Client: What is the target, and where does the binder sit?

Consultant: It is a deazaflavin-dependent oxidoreductase of the nitroreductase family, from Nocardioides sp. The binder, a nanobody, covers a patch of strands, loops and helices. All structures here are computed, and effects on binding are inferred from those models, not measured.

Client: These are the sequences, each numbered sequentially, without antibody-specific numbering.

Target: MGTDSVCYLTTTGRRSGRPHRIEIWFLERGDAVYLFSGGGERSDWVRNLQREPHVDLELPGRPSQRYSASVVKDADDGLRREMDVKYYATDPGEHITEWARDSTVVRLTPLA

Starting nanobody: QVQLQESGGGLVQPGGSLRLSCAASGDVSSIRLIGWYRQSPGKQRELVATILSSGTTNHVYSVKGRFTISRENAKNAWYLQMNSLKPEDTGVYYCHALLIDDAVSWGQGTQVTVSS

Structure prediction before any mutation:
């Protein structure tokens, strides 16, 4: 695959029970993958994974795998800054964007 | 759903200029940010520039002073003005959108070739 730009997240619809697949921004740290939601807990994909935290994630060039998802309450500023640099093209020393500061952060950890 | 269509790519000599266009259709009011990415041969797709719905722009260092992202709200269209083009700018250029539900969308890409 030529890009590290996006991944594909599949959650279980909290009302329908059907798979809901979206293409979304991501950041890797070790084995964990972090997703940001500007809509926070109002976003369908966040509400879906809060009901069913086992999700499928397809990272660039890798097969889909099962992950456990959780909302992170106190994500550090370094993580938020890395997302800003990756997707907003900000300089590393700049203020964290309102989007990165205010987004709900979801951590995905792989299931064996 | 948002659909993106790029245009304006082509073959140009070093030092020349091109203007890429990105037209959006569908639920265009849901667009939070538009970005341009490019993919050079044998390389990963890389971010070039972004523009927020507020009009704020950012450009990566390698294109600052040469490329300018802009928008025309009445047309649901965005542009990448590329000046002082170099052979290193050769690649497929993609329009990219972040939506308010955090999903993203891509166009099909337009080829830019800078060759003497």
């Amino acid at each position: 695959m030529g890009t590290d730009s996006v991944c594909y997240l599949t959650t279980t619809g909290r009302r329908s029970g059907r798979p809901h697949r979206i293409e979304i921004w991501f950041l890797e740290r070790g084995d964990a993958v972090y997703l940001f939601s500007g809509g926070g807990e109002r976003s369908d994909w966040v509400r879906n994974l809060q009901r069913e935290p086992h999700v499928d994630l397809e990272l660039p060039g890798r097969p889909s795998q099962r992950y456990s998802a959780s909302v992170v309450k106190d994500a550090d500023d370094g993580l938020r800054r890395e997302m800003d640099v990756k997707y907003y093209a900000t300089d590393p020393g700049e203020h964290i964007t309102e989007w990165a500061r205010d987004s709900t952060v979801v951590r995905l950890t792989p299931l064996a | 759903q948002v659909q993106l269509q790029e245009s304006g790519g082509g073959l140009v000599q070093p030092g020349g200029s091109l203007r890429l266009s990105c037209a959006a259709s569908g639920d265009v009011s849901s667009i939070r940010l538009i970005g341009w990415y490019r993919q050079s041969p044998g390389k990963q797709r890389e971010l070039v520039a972004t523009i927020l719905s507020s009009g704020t722009t950012n450009h990566v260092y390698s294109v600052k002073g040469r490329f300018t992202i802009s928008r025309e709200n009445a047309k649901n269209a965005w542009y990448l003005q590329m000046n002082s083009l170099k052979p290193e700018d050769t690649g497929v250029y993609y329009c990219h959108a972040l939506l308010i539900d955090d999903a993203v969308s891509w166009g099909q890409g337009t080829q830019v070739t800078v060759s003497s």

Each round alters the template, meaning the best design so far. What does the binder's Asn58Phe do?

Consultant: Asn58, in CDR2, rests against the target's Ala89. The substitution is predicted to destabilize the complex severely. No reliable binding arrangement emerges, so any reason is a guess, but the ring may be too bulky beside this loop.

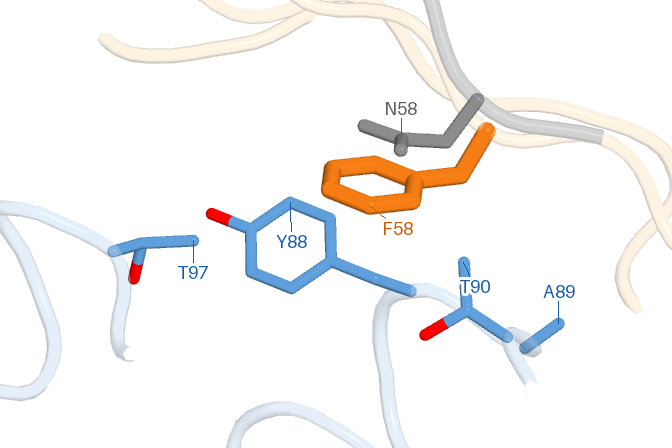
Asn58Phe near target Tyr88, Ala89 and Thr90, with the old side chain gray, the new one orange and target residues blue, as in every close-up. Throughout, dashed lines are the polar contacts of just the one model drawn; the text follows the consensus of the predictions, so the two can differ.

Client: What about Leu98Tyr?

Consultant: Leu98, in CDR3, lies against the target's Trp25. Tyrosine is predicted to boost binding greatly, and it enters the template. It keeps Trp25 and also touches and hydrogen-bonds to target Trp99. A long aromatic side chain with a polar tip seems to suit these tryptophans, outweighing a lost backbone hydrogen bond between binder Val104 and target Glu23.

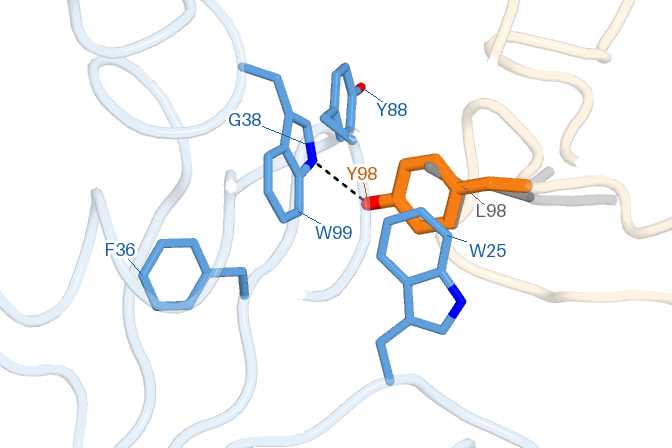
Leu98Tyr with target Trp25, Tyr88 and Trp99.

Client: And Leu33Met+Asp102Ile?

Consultant: Leu33, in CDR1, touches target Trp25 and Tyr88. Asp102, in CDR3, hydrogen-bonds to target Ser37, Trp45 and the Gly38 backbone. Predicted binding is far weaker, with no dependable placement of the nanobody. Isoleucine cannot make those hydrogen bonds, although either substitution could be responsible.

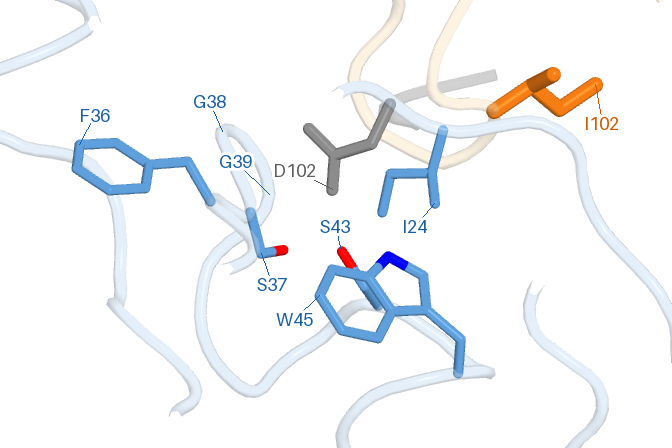
Asp102Ile with target Ser37, Gly38 and Trp45.

Client: How does Leu33Phe+Asp102Ile fare?

Consultant: It replaces the same leucine beside Trp25 and Tyr88 and the same hydrogen-bonding aspartate. This pair is predicted to be highly deleterious. The binding geometry is uncertain, and the two effects cannot be separated.

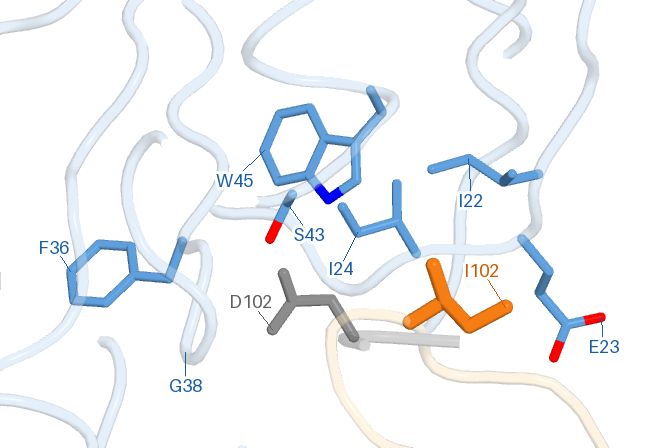
Asp102Ile with target Gly38, Ser43 and Trp45.

Client: What happens with Leu33Pro?

Consultant: Only the leucine touching target Trp25 and Tyr88 changes. Proline is predicted to diminish binding sharply, and the models find no convincing fit. It is shorter and restricts the backbone, so it may both give up contact and distort CDR1.

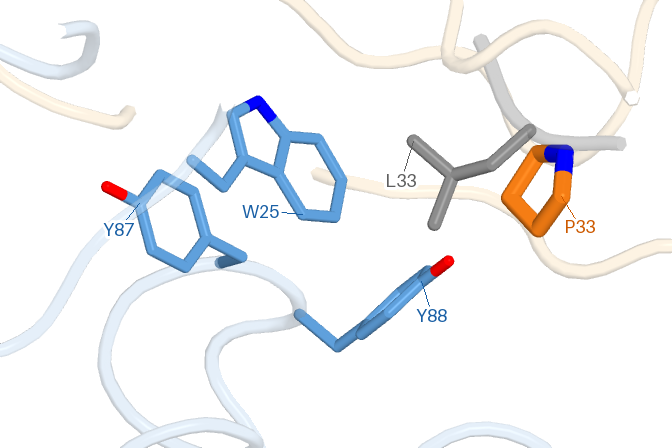
Leu33Pro with target Trp25, Tyr87 and Tyr88.

Client: And Val104Tyr?

Consultant: Val104, in CDR3, sits against the target's Glu23 and Trp25. The change is predicted to be very damaging. The nanobody has no trustworthy position afterward, perhaps because a large, rigid ring cannot fit against that strand.

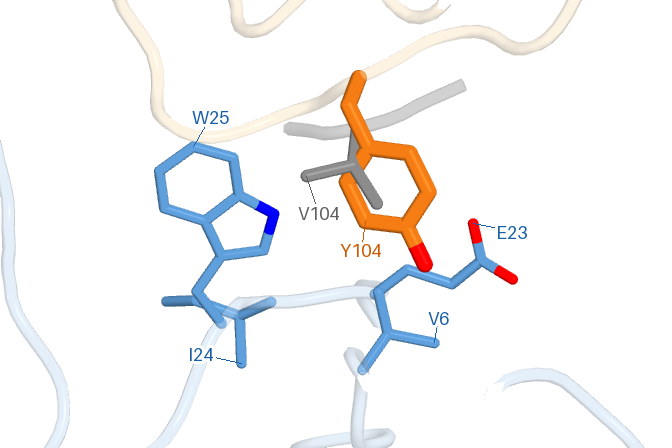
Val104Tyr with target Val6, Glu23, Ile24 and Trp25.

Client: What does Asp102Leu do?

Consultant: The aspartate hydrogen-bonds to target Ser37, Trp45 and the Gly38 backbone. Replacing it is predicted to destabilize the complex greatly, and no credible arrangement remains. Leucine has a similar shape but no polar side-chain atoms, which suggests that this pocket needs hydrogen-bond acceptors.

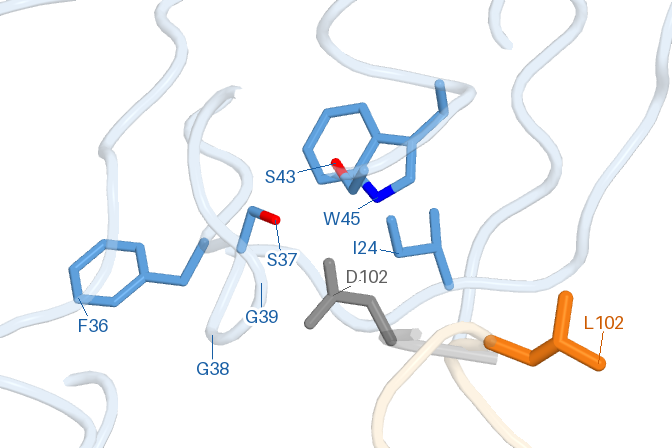
Asp102Leu, overlaid on the template's pose, with target Ser37, Gly38 and Trp45.

Client: How about Thr50Trp+Asp101Trp?

Consultant: Thr50, in CDR2, touches target Tyr88 and hydrogen-bonds to its backbone, while Asp101, in CDR3, only grazes target Trp45. Together the substitutions are predicted to be strongly deleterious, leaving the docking unresolved. Crowding and loss of the threonine's hydrogen bond are plausible causes, but neither tryptophan is tested alone.

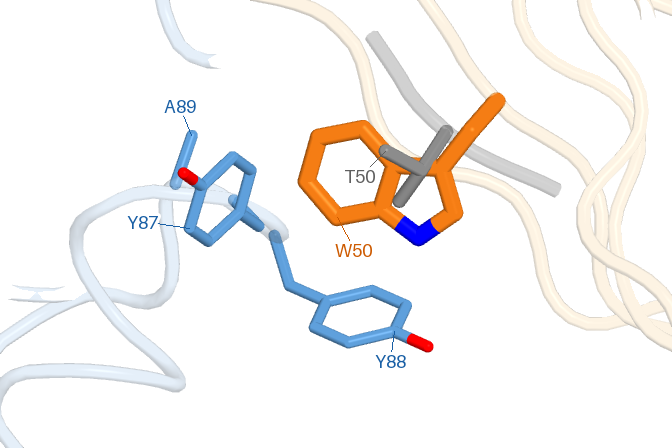
Thr50Trp with target Tyr87, Tyr88 and Ala89.

Client: And Tyr98Ser?

Consultant: Tyr98 touches target Trp25 and Trp99 and hydrogen-bonds to the latter. With serine, predicted binding is much weaker. Only the Trp25 contact survives, so a hydroxyl apparently does little without a ring to carry it out to Trp99.

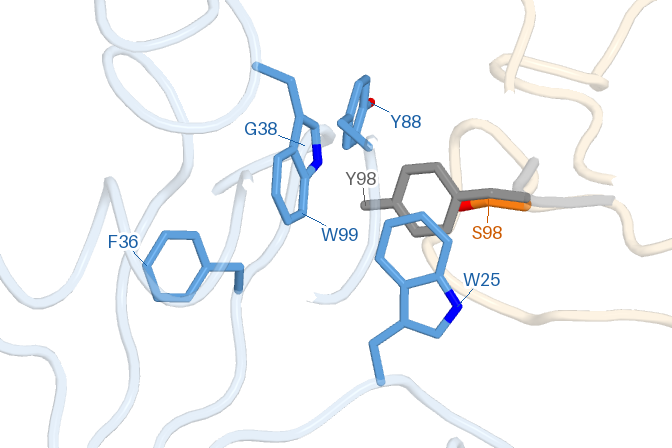
Tyr98Ser with target Trp25, Tyr88 and Trp99.

Client: What about His96Leu?

Consultant: His96, in CDR3, both touches and hydrogen-bonds to target Trp25. Leucine is predicted to diminish binding substantially. It still meets Trp25, but the hydrogen bond disappears, as does a contact between binder Trp106 and target Ser5. Nonpolar contact alone seems insufficient here.

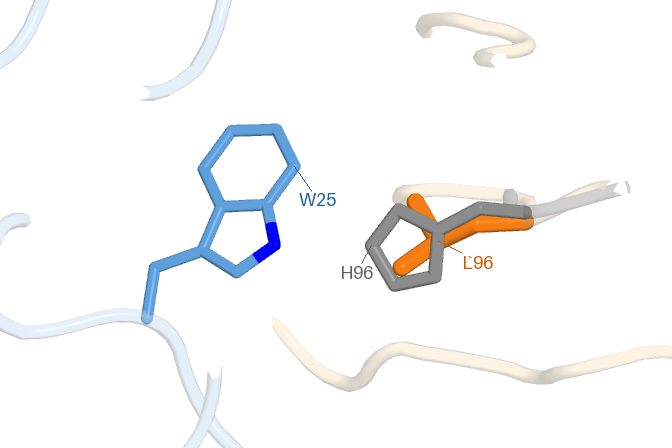
His96Leu with target Trp25.

Client: How does Val104Leu turn out?

Consultant: The valine contacts target Glu23 and Trp25. Leucine is predicted to be beneficial, and it joins Tyr98 in the template. It retains those partners and adds target Val6 and Ile24. A slightly longer, flexible side chain probably fills nonpolar space that tyrosine is too large to use.

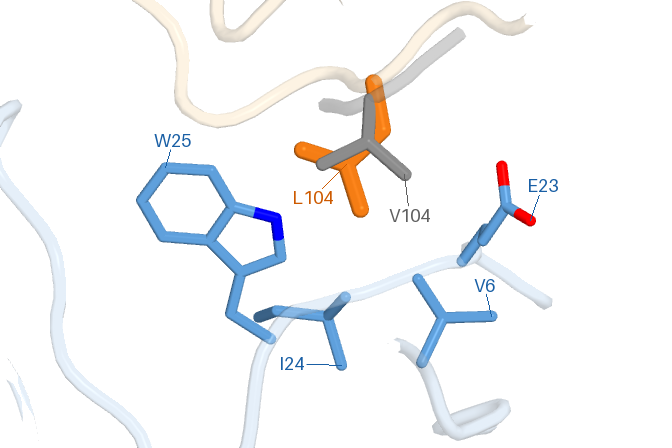
Val104Leu with target Val6, Glu23, Ile24 and Trp25.

Client: And Asn58Ile?

Consultant: In this template, Asn58 touches target Ala89 and Thr90 and hydrogen-bonds to the Tyr88 backbone. Isoleucine is predicted to be severely damaging, with no well-defined complex. Like phenylalanine, it lacks the amide, so polarity may matter here as well as size.

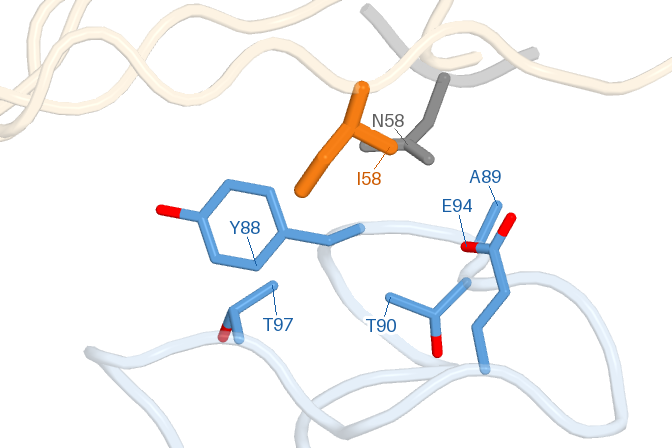
Asn58Ile with target Tyr88, Ala89 and Thr90.

Client: What does Asn58Tyr+His59Ile do?

Consultant: Asn58 has those same partners, and its CDR2 neighbor His59 just brushes target Ala89. The pair is predicted to destabilize the complex greatly, and the nanobody's placement becomes unreliable. That fits a preference for a compact polar residue at 58, though His59Ile may contribute.

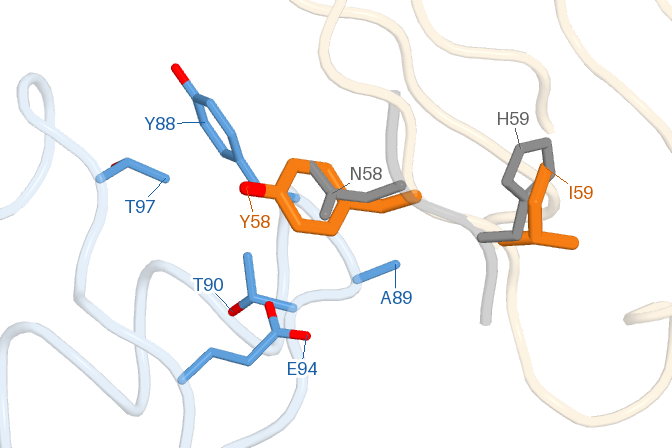
Asn58Tyr+His59Ile with target Tyr88, Ala89 and Thr90.

Client: How about Tyr98Met?

Consultant: Tyr98 now lies against target Trp25 and Trp99, hydrogen-bonding to Trp99 and the Gly38 backbone. Predicted binding is weaker with methionine, though the drop is smaller than with serine. Methionine reaches both tryptophans and target Tyr88, and binder Leu33 regains contact with Trp25, but the hydrogen bonds vanish. Reach seems to supply part of tyrosine's value, and its ring and hydroxyl the rest.

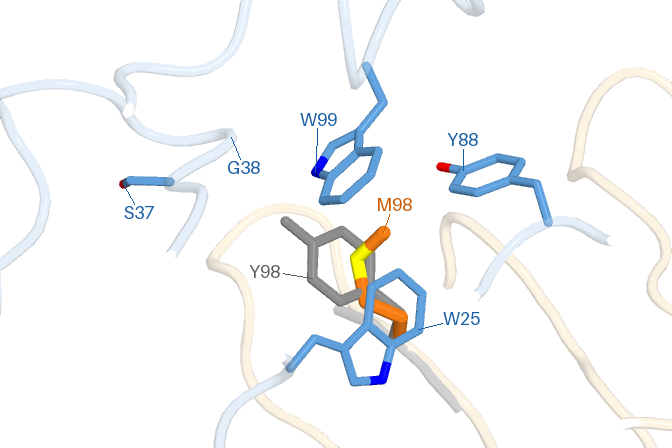
Tyr98Met with target Trp25, Gly38, Tyr88 and Trp99.

Client: And Leu33Ile?

Consultant: Leu33's steady partner in this template is target Tyr88. The swap is predicted to be highly deleterious, and no binding mode stands out. The contacts don't explain so large an effect, though branching closer to the backbone could spoil the fit.

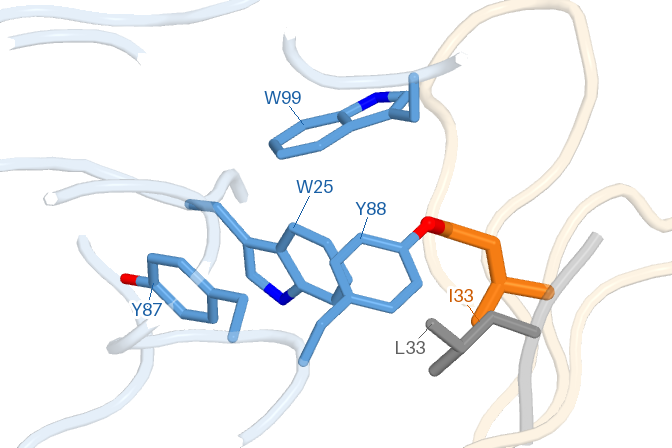
Leu33Ile with target Trp25, Tyr87, Tyr88 and Trp99.

Client: What happens with His96Asn?

Consultant: The histidine leans on target Trp25 and hydrogen-bonds to it. Asparagine is predicted to diminish binding, less drastically than leucine. It hardly reaches Trp25, and binder Trp106 loses target Ser5, although binder Arg32 picks up target Gly38. Histidine probably offers a combination of reach and polarity that neither replacement matches.

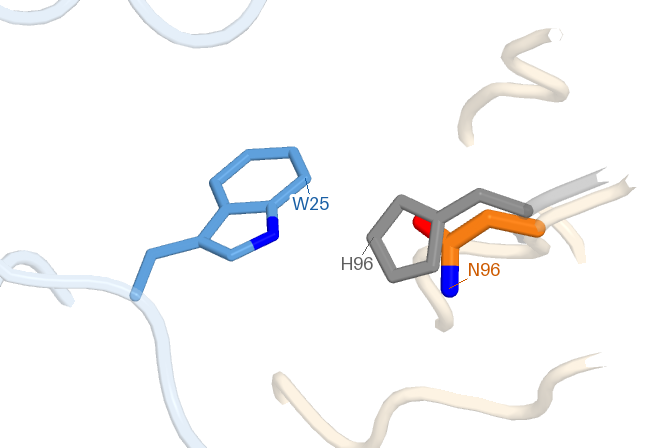
His96Asn with target Trp25.

Client: And Leu52Gln+Asp101Ser?

Consultant: Leu52, in CDR2, rests on target Tyr88, while Asp101 has no lasting target contact. The pair is predicted to be advantageous, and both are carried into the template. Gln52 keeps Tyr88, Ser101 skims target Ser43, and binder Leu33 touches Trp25 again. These small shifts don't clearly explain the gain, and neither substitution can be credited alone.

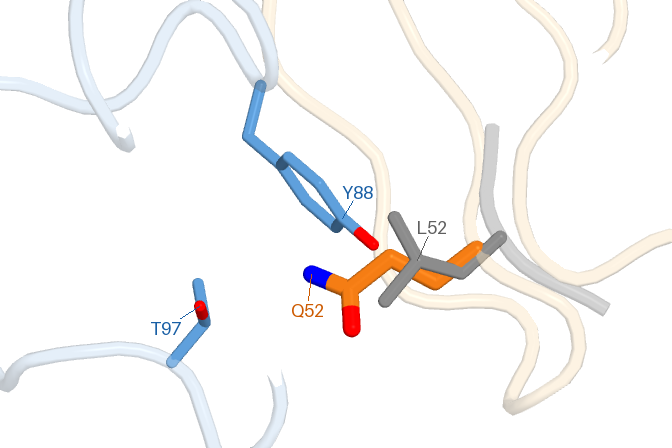
Leu52Gln with target Tyr88 and Thr97.

Client: What does Leu33Phe do by itself?

Consultant: Leu33 contacts target Trp25 and Tyr88. With phenylalanine, predicted binding is far weaker. The ring keeps both and adds target Trp99, but binder Asp102 loses a hydrogen bond to target Ser43. The extra bulk may nudge CDR3 out of position, so a new contact need not mean a better fit.

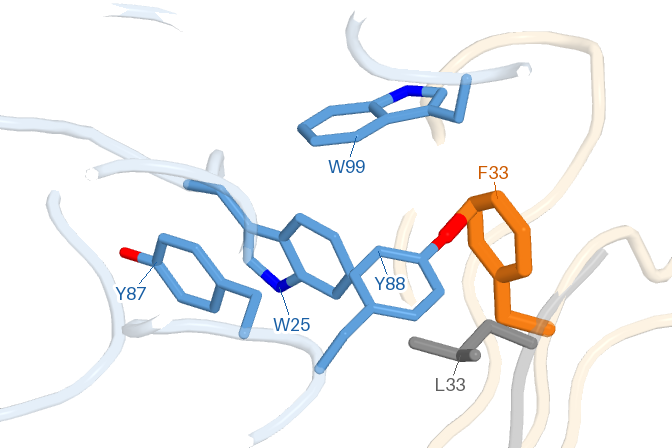
Leu33Phe with target Trp25, Tyr87, Tyr88 and Trp99.

Client: Which design is best overall?

Consultant: The one carrying Leu52Gln+Leu98Tyr+Asp101Ser+Val104Leu. Its predicted binding is much stronger than the starting nanobody's, and its interface is modelled with confidence.

Final nanobody: QVQLQESGGGLVQPGGSLRLSCAASGDVSSIRLIGWYRQSPGKQRELVATIQSSGTTNHVYSVKGRFTISRENAKNAWYLQMNSLKPEDTGVYYCHAYLISDALSWGQGTQVTVSS

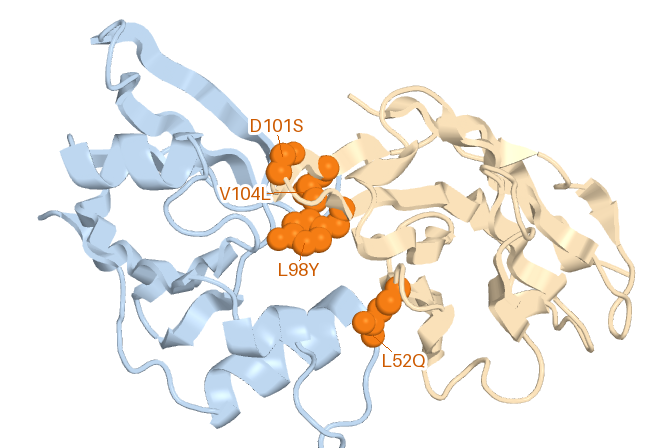
The whole final complex, with the target pale blue, the binder pale orange and side chains that differ from the start as orange spheres.

Client: So what does this target want from a binder?

Consultant: The predictions favor close-fitting side chains around the target's Trp25, Tyr88 and Trp99, backed by hydrogen bonds. On the binder, that means tyrosine at 98 to span the tryptophans, histidine at 96 to bond with Trp25, and leucine at 33 and 104. Aspartate at 102 suits the polar pocket formed by target Ser37, Gly38, Ser43 and Trp45.

Along the target's Tyr88 to Thr90 stretch, they favor asparagine at binder position 58 and probably threonine at 50. Gln52 and Ser101 are supported only as a pair. The framework adds a modelled salt bridge from binder Lys64 to target Asp91 and a hydrogen bond from binder Trp106 to target Glu23, both untested.

The predictions argue against nonpolar replacements at 58, 96 and 102, smaller side chains at 98, aromatic rings at 33 and 104, and even a subtle change of shape at 33.